The target is the zinc-binding loop region of a homing endonuclease domain-containing protein from Crassostrea gigas.

Target sequence: MEDFFEQLRLRILEKSEIQGGPGGCFVWKGATTAHGYGVLRVRWPEEGPKFERVHRAILMAQMRLTRSQFPGGNLEVSHLCHKKLCVNAAHLVLETHEVNQERNHCKAQGFCCRAHHPHCILPCN

Starting binder, the first template: MLLNILEKLYKKYKNKEAMIELINNFIRADIQSLEQLTRFFYPKKVDKSEIEKLNSMAKKLVSYLKKGEKPKAIKLFKEIDKEIEKIYKKIR

The predicted pose of the binder on its target:
């Protein structure tokens, strides 16, 4: 099981390119959805092949959670850097949809409001 | 685990500054992952002092890598990886 998660991380990262800057984004270069999110097919050991949003898949692999262990419901994976194609797990957070929507105000302003933890990866005043 | 991923990615970048950035990002991702696991999935929490220790070790590792102190960097990297695995076992 640990080898599966390691190989999944490597598979995603090999199809990604490092982008400079503080903290450094890893930008996915593979297939995308119509809404601009990365997508790939993952062969889960027990669930079989499923299409996954890449940022969800990389965080699942990082956390060592299978598809059945990862939360559904109101938790989603948000990008702290506000780059839809970033797969740097240090830029990804589990949070409620409401908190994710609040971060969109920071994206629109181009500045971190400092109200969300972890902070958005944006300039702070 | 981390070392294996880094070795394979090193072939792609072959740049000292890029490798230092990769190592730092991977360690920070593990630290954040441990915090999120304790927050959302496991009843036990990672001790604040354990996170502070990992952050200190990561900072020291980056310093060793920038100075070209390879034996110290390798030794410290293995210690960080071992500490991360220890915490994963504790919280599961």
């Amino acid at each position: 099981m640990e080898d599966f998660f390691e190989q999944l991380r490597l598979r995603i990262l090999e199809k990604s390119e490092i982008q400079g800057g503080p903290g450094g984004c890893f930008v996915w270069k593979g297939a995308t959805t119509a809404h601009g999110y990365g997508v790939l097919r993952v062969r889960w050991p027990e669930e079989g092949p499923k299409f996954e949003r890449v940022h969800r898949a990389i965080l699942m692999a990082q956390m060592r959670l299978t598809r059945s262990q990862f939360p559904g419901g109101n938790l989603e994976v948000s990008h702290l850097c506000h780059k839809k194609l970033c797969v740097n797990a240090a830029h990804l957070v589990l949070e409620t949809h409401e908190v994710n929507q609040e971060r969109n105000h920071c994206k629109a302003q181009g500045f971190c409001c400092r109200a969300h933890h972890p902070h958005c990866i944006l300039p702070c005043n | 685990m981390l070392l294996n991923i880094l070795e394979k990615l090193y072939k792609k970048y072959k740049n000292k500054e890029a490798m230092i950035e990769l190592i730092n990002n991977f360690i920070r991702a593990d630290i954040q992952s441990l915090e999120q696991l304790t927050r959302f999935f496991y009843p036990k929490k990672v001790d604040k002092s354990e996170i502070e220790k990992l952050n200190s070790m990561a900072k020291k590792l980056v310093s060793y890598l920038k100075k070209g102190e390879k034996p110290k960097a390798i030794k410290l990297f293995k210690e960080i990886d071992k500490e991360i695995e220890k915490i994963y076992k504790k919280i599961r």

All structures and effects on binding here are computed predictions, not measurements.

The first candidate changes Y to I at position 13 and A to H at position 29. Modelling places it far below the template. In the template, loop residue Y13 rests on target I18 and hydrogen-bonds to its backbone, while A29 in helix 2 sits against target A89 and A90. The mutant has no reliable pose, so lost bonding and crowding are only possible causes.

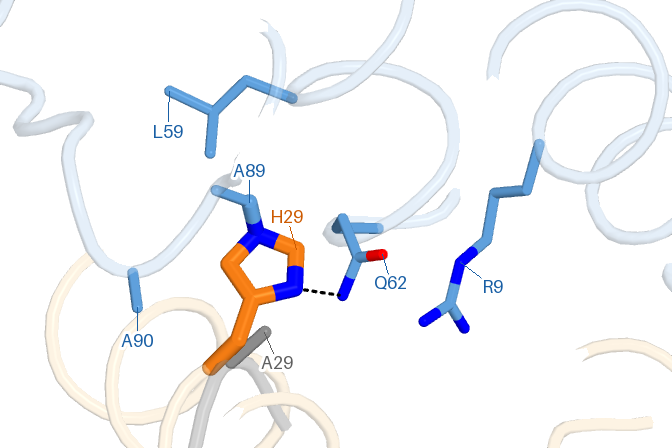
A to H at position 29 near target Q62, A89 and A90, with the old side chain gray, the new one orange and target residues blue. Dashes in these pictures mark polar contacts in a single prediction; some don't hold up in repeat predictions, and the text doesn't count them.

F to E at position 26, in helix 2, appears beneficial to predicted binding. The ring's contacts with target L13 and F26 give way to a salt bridge with target R9. The charge pair may help, or the ring may have been an awkward fit. This becomes the template.

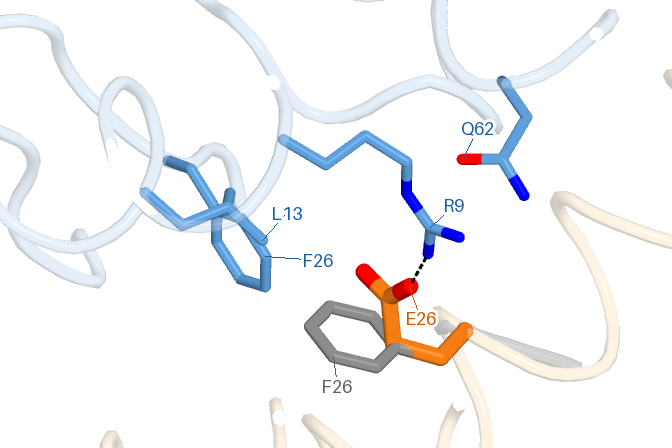
F to E at position 26, with target R9, L13, F26 and Q62.

For Y to I at position 13 with A to Y at position 29, the affinity forecast is a steep decline. Again the complex cannot be modelled with confidence. Binder A29 lies against target Q62, A89 and A90, where a ring may not fit, but the mutation at 13 could explain both this result and the earlier one.

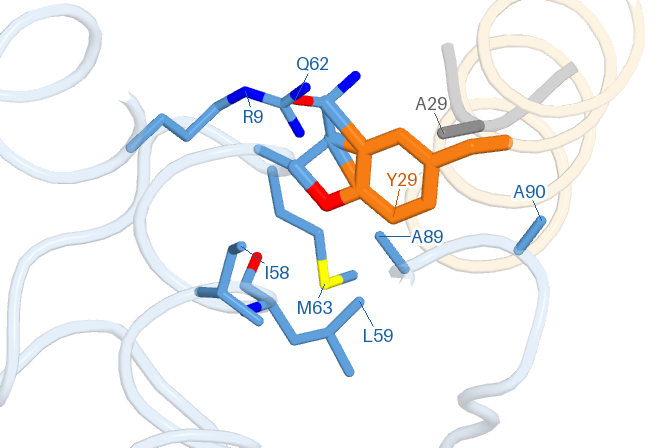
A to Y at position 29, with target L59, Q62, A89 and A90.

F to V at position 41, in helix 2, is a predicted gain for binding. The ring touched target M63, L65, F70, P71 and L94, whereas valine meets only L65 and P71. A compact hydrophobic group may let the helix settle better despite touching less. The mutation is carried forward.

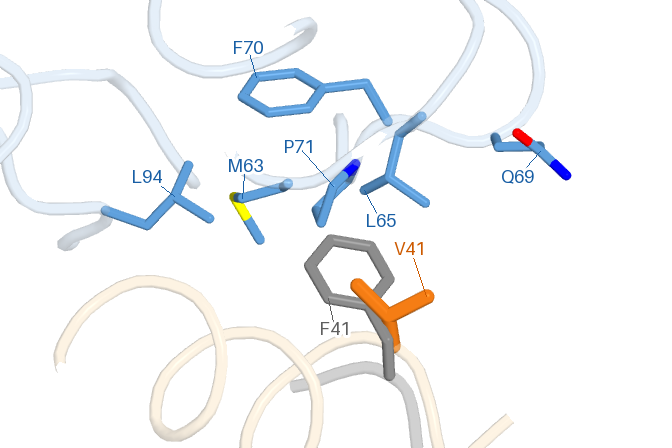
F to V at position 41, with target M63, L65, F70, P71 and L94.

Following Q to E at position 32 and Y to T at position 88, the binder is expected to bind far less tightly. Glutamate lacks the amide hydrogens that bonded to the backbone of target A89 and L92, though it still touches A90. In helix 4, threonine loses the ring's contact with target R64, and binder E85 loses its salt bridge to that arginine. Either mutation could be responsible.

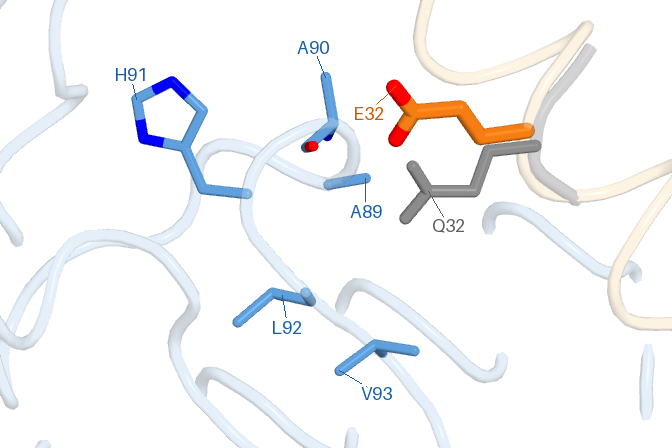
Q to E at position 32, with target A89, A90 and L92.

M to L at position 1 with Q to V at position 36 ranks far below the template in the prediction. The binder's first residue keeps target E6 but loses F5. In helix 2, valine touches target M63 and L94 but gives up V93 and cannot reproduce glutamine's hydrogen bond to the L94 backbone. That bond is a plausible cause, though not an isolated one.

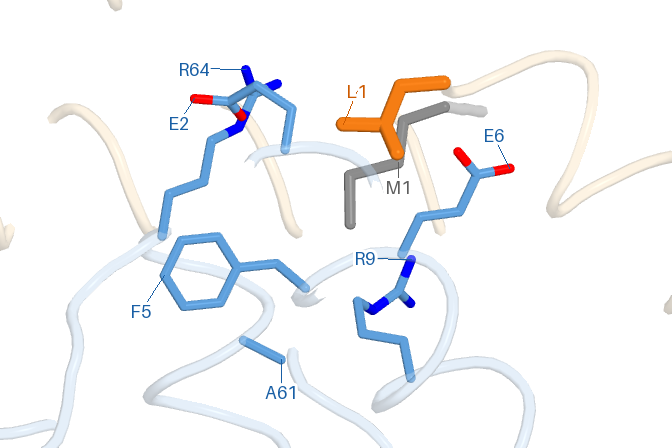
M to L at position 1, with target E2, F5 and E6.

N to Y at position 4, in helix 1, appears inconsequential for predicted binding. A hydrogen bond and packing with target E6 are traded for a hydrogen bond to Q7 and packing on L10. The exchange seems even, and the template keeps N4.

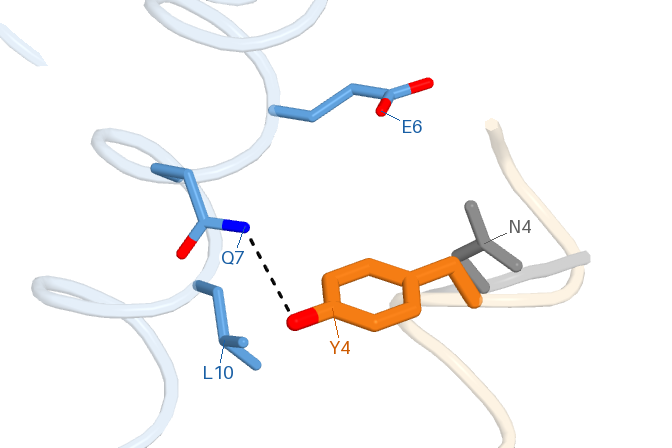
N to Y at position 4, with target E6, Q7 and L10.

With Q to N at position 36 and L to M at position 37, computed affinity declines. Asparagine touches target M63 and L94 but, one carbon shorter, misses the L94 backbone bond. Methionine keeps target M63 and loses L65. Both losses may contribute.

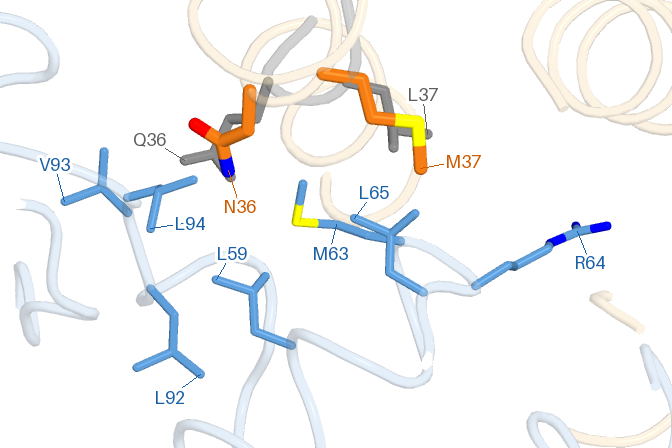
Q to N at position 36 and L to M at position 37, with target M63, L65, V93 and L94.

Y to K at position 88 is a predicted loss for binding. Tyrosine lay against target R64, while lysine finds no lasting partner. As with threonine, the likely cost is losing a flat ring that suits arginine, and here like charges may also repel.

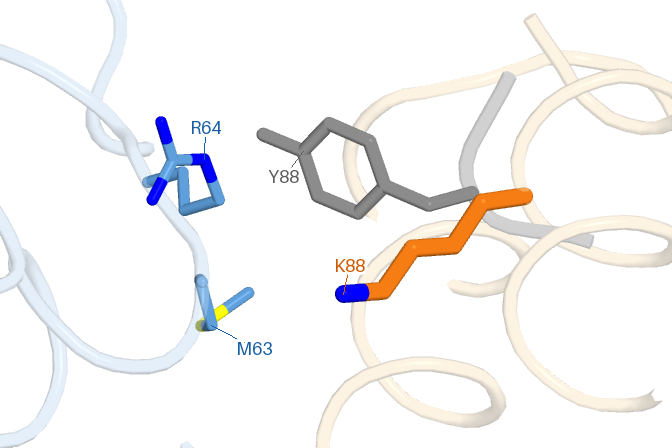
Y to K at position 88, with target M63 and R64.

After V to Y at position 41 and E to W at position 85, much weaker binding is expected. Tyrosine keeps target P71 and bonds to the G72 backbone but leaves L65. Tryptophan rests on target E2 and R64, giving up the R64 salt bridge, which binder D30 takes over. The result fits a preference for less bulk at 41, though either mutation may be the cause.

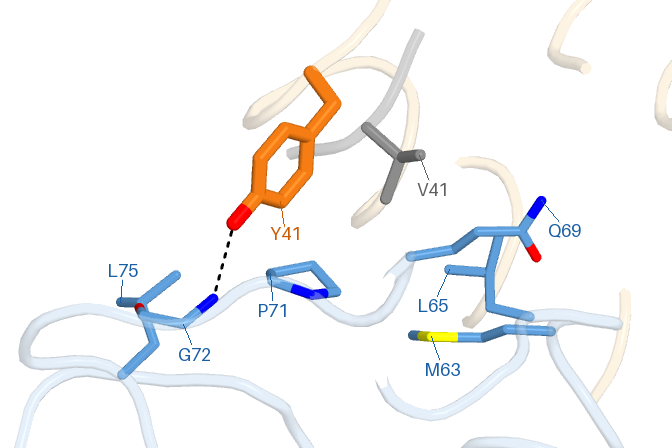
V to Y at position 41, with target L65, P71 and G72.

Modelling puts F to I at position 40, in helix 2, level with the template. Isoleucine keeps target L94 and swaps L75 for P71. This patch seems to accept either hydrophobic shape, and F40 stays.

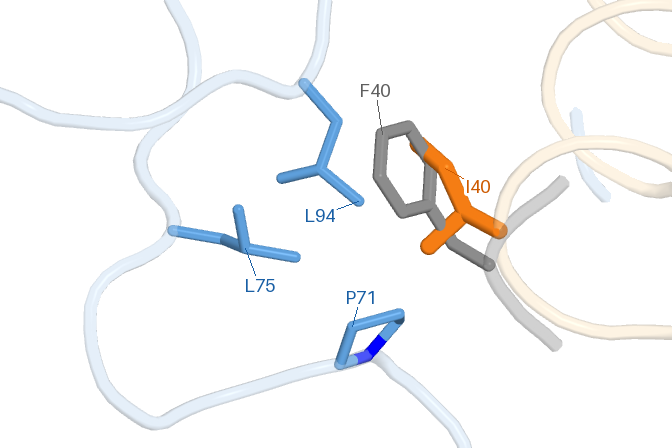
F to I at position 40, with target P71, L75 and L94.

R to V at position 92, the binder's last residue, appears to matter little to modelled binding. Arginine only grazed target E2, and valine makes no consistent contact, so there was probably little to lose. The template is unchanged.

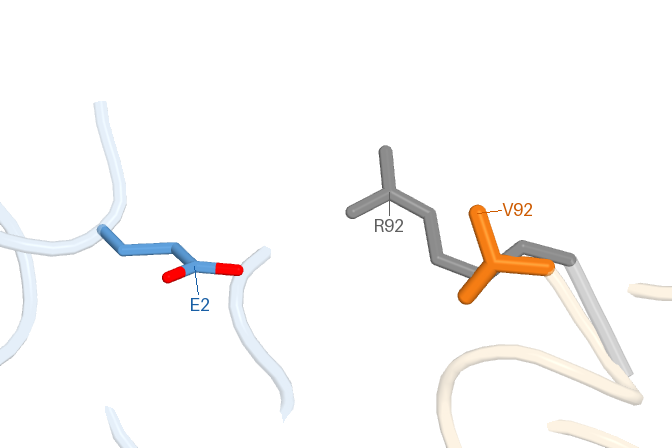
R to V at position 92, with target E2.

For E to L at position 26 with S to A at position 33, the affinity forecast is an improvement. Leucine gives up the salt bridge and only brushes target R9, L13 and Q62. Alanine, also in helix 2, loses serine's bond to the target Q62 backbone but still sits against Q62 and M63. Lost bonds do not explain a gain, though both new residues favor a helix and are easier to bury. The pair enters the template.

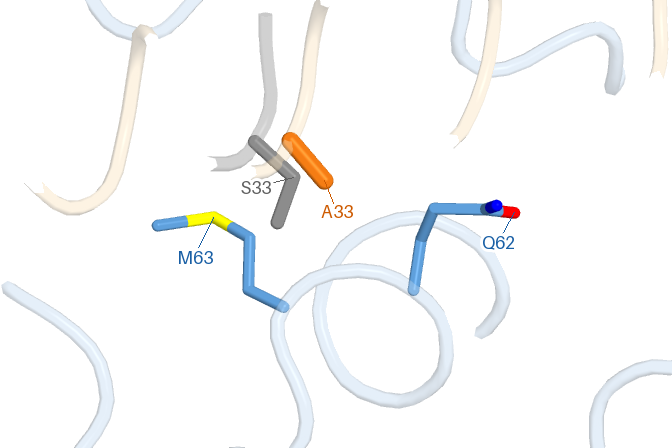
S to A at position 33, with target Q62 and M63.

Q to M at position 32 with K to G at position 44 is a computed gain for binding. Methionine stays on target A90 and drops the bond to the L92 backbone, which binder Q36 picks up, while binder E21 bonds to the target G24 backbone. Position 44, in a loop, has no stable target contact before or after. The rearranged bonds may help, but neither mutation can be credited alone. Both are kept.

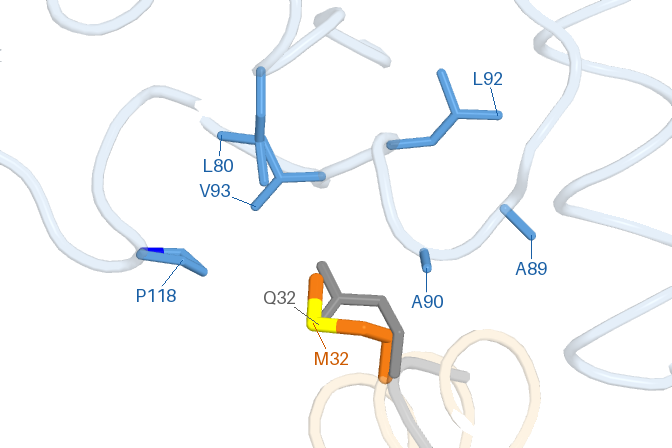
Q to M at position 32, with target A89, A90 and L92.

Following Y to F at position 13 and Q to E at position 36, the binder is predicted to hold the target far less tightly. Phenylalanine still touches target I18 but lacks the hydroxyl that bonded to its backbone. Glutamate keeps the target L94 backbone bond but loses the L92 bond and the V93 contact. Shapes hardly change, which suggests that hydrogen-bond donors matter at one or both sites.

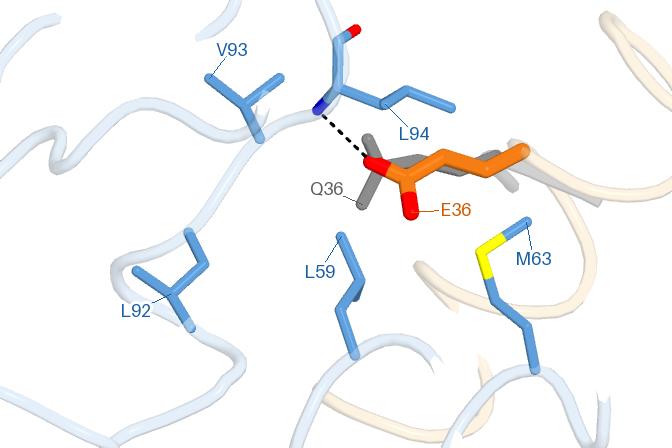
Q to E at position 36, with target M63, L92, V93 and L94.

The prediction places L to N at position 37 below the template. Asparagine still touches target M63 and adds a bond to its backbone, but loses L65, as methionine did. Covering both hydrophobic residues seems worth more than the new bond.

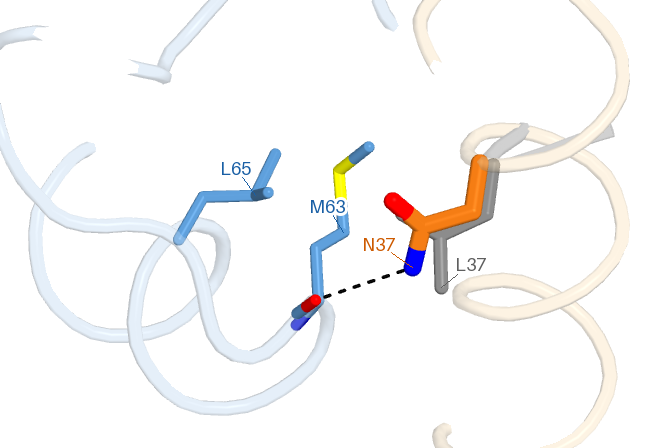
L to N at position 37, with target M63 and L65.

I to W at position 5, in helix 1, appears detrimental to computed binding. Isoleucine lay on target R9 and L10, whereas tryptophan lies on L10, L13 and E14. Binder N4 loses target E6 and binder K8 loses target L10, suggesting that the large ring displaces the helix.

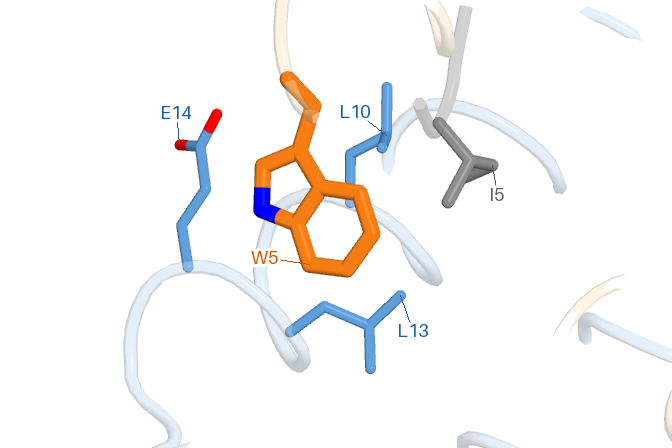
I to W at position 5, with the old binder laid onto the new pose beside target L10, L13 and E14.

With R to Q at position 92, predicted affinity shows no real departure from the template. Arginine now has a salt bridge to target E2 but also lies near the like-charged target R64, while glutamine only skims both. Attraction and repulsion may roughly cancel, and arginine stays.

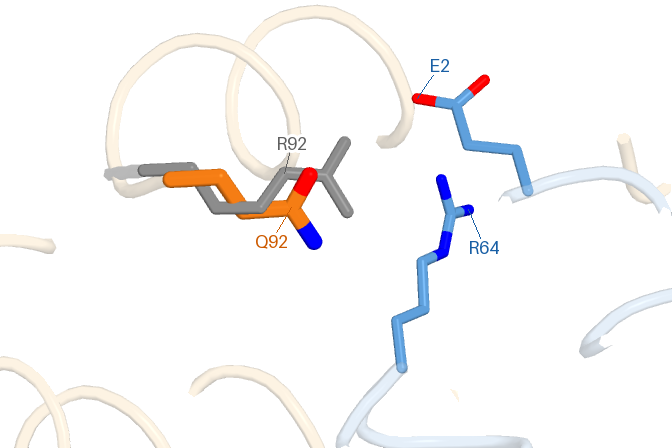
R to Q at position 92, with target E2 and R64.

The best design carries F to L at position 26, Q to M at position 32, S to A at position 33, F to V at position 41 and K to G at position 44. It is predicted to bind far better than the start, with a confidently modelled interface.

Final sequence: MLLNILEKLYKKYKNKEAMIELINNLIRADIMALEQLTRFVYPGKVDKSEIEKLNSMAKKLVSYLKKGEKPKAIKLFKEIDKEIEKIYKKIR

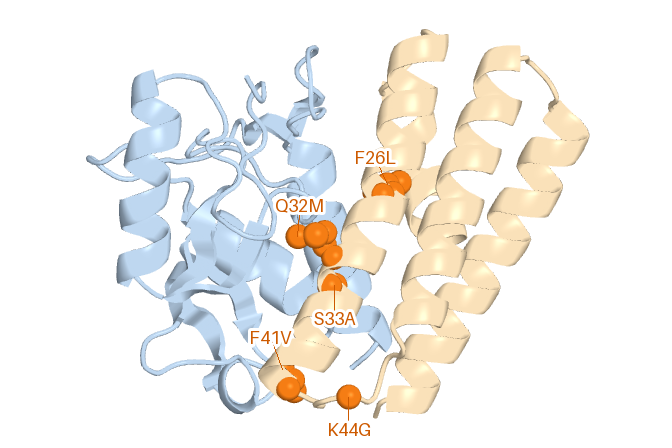
The final complex, with the target pale blue, the binder pale orange and side chains that differ from the start as orange spheres.

The predictions favor a binder whose helix 2 lays modest hydrophobic side chains along the target. Binder L37 covers target M63 and L65, V41 meets target L65 and P71, and either F or I at 40 rests on target L94. Binder A29 and A33 sit close against target Q62, and the best design has L at 26 and M at 32, although those two and A33 arrived in paired mutations.

Around this core, the predictions favor side chains that hydrogen-bond to the target backbone: binder Y13 to target I18, and binder Q36 to target L92 and L94. Every candidate replacing either fares worse, always alongside a second mutation. Target R64 is best met by the ring of binder Y88, with E85 supplying a salt bridge, and helix 1 prefers I to W at 5 beside target R9 and L10. Binder positions 4 and 92 tolerate the changes tried.

The models disfavor large rings at binder positions 5 and 41, a polar residue at 37, lysine at 88 and, less certainly, bulk at 29. Against this target, touching more residues does not reliably raise predicted affinity.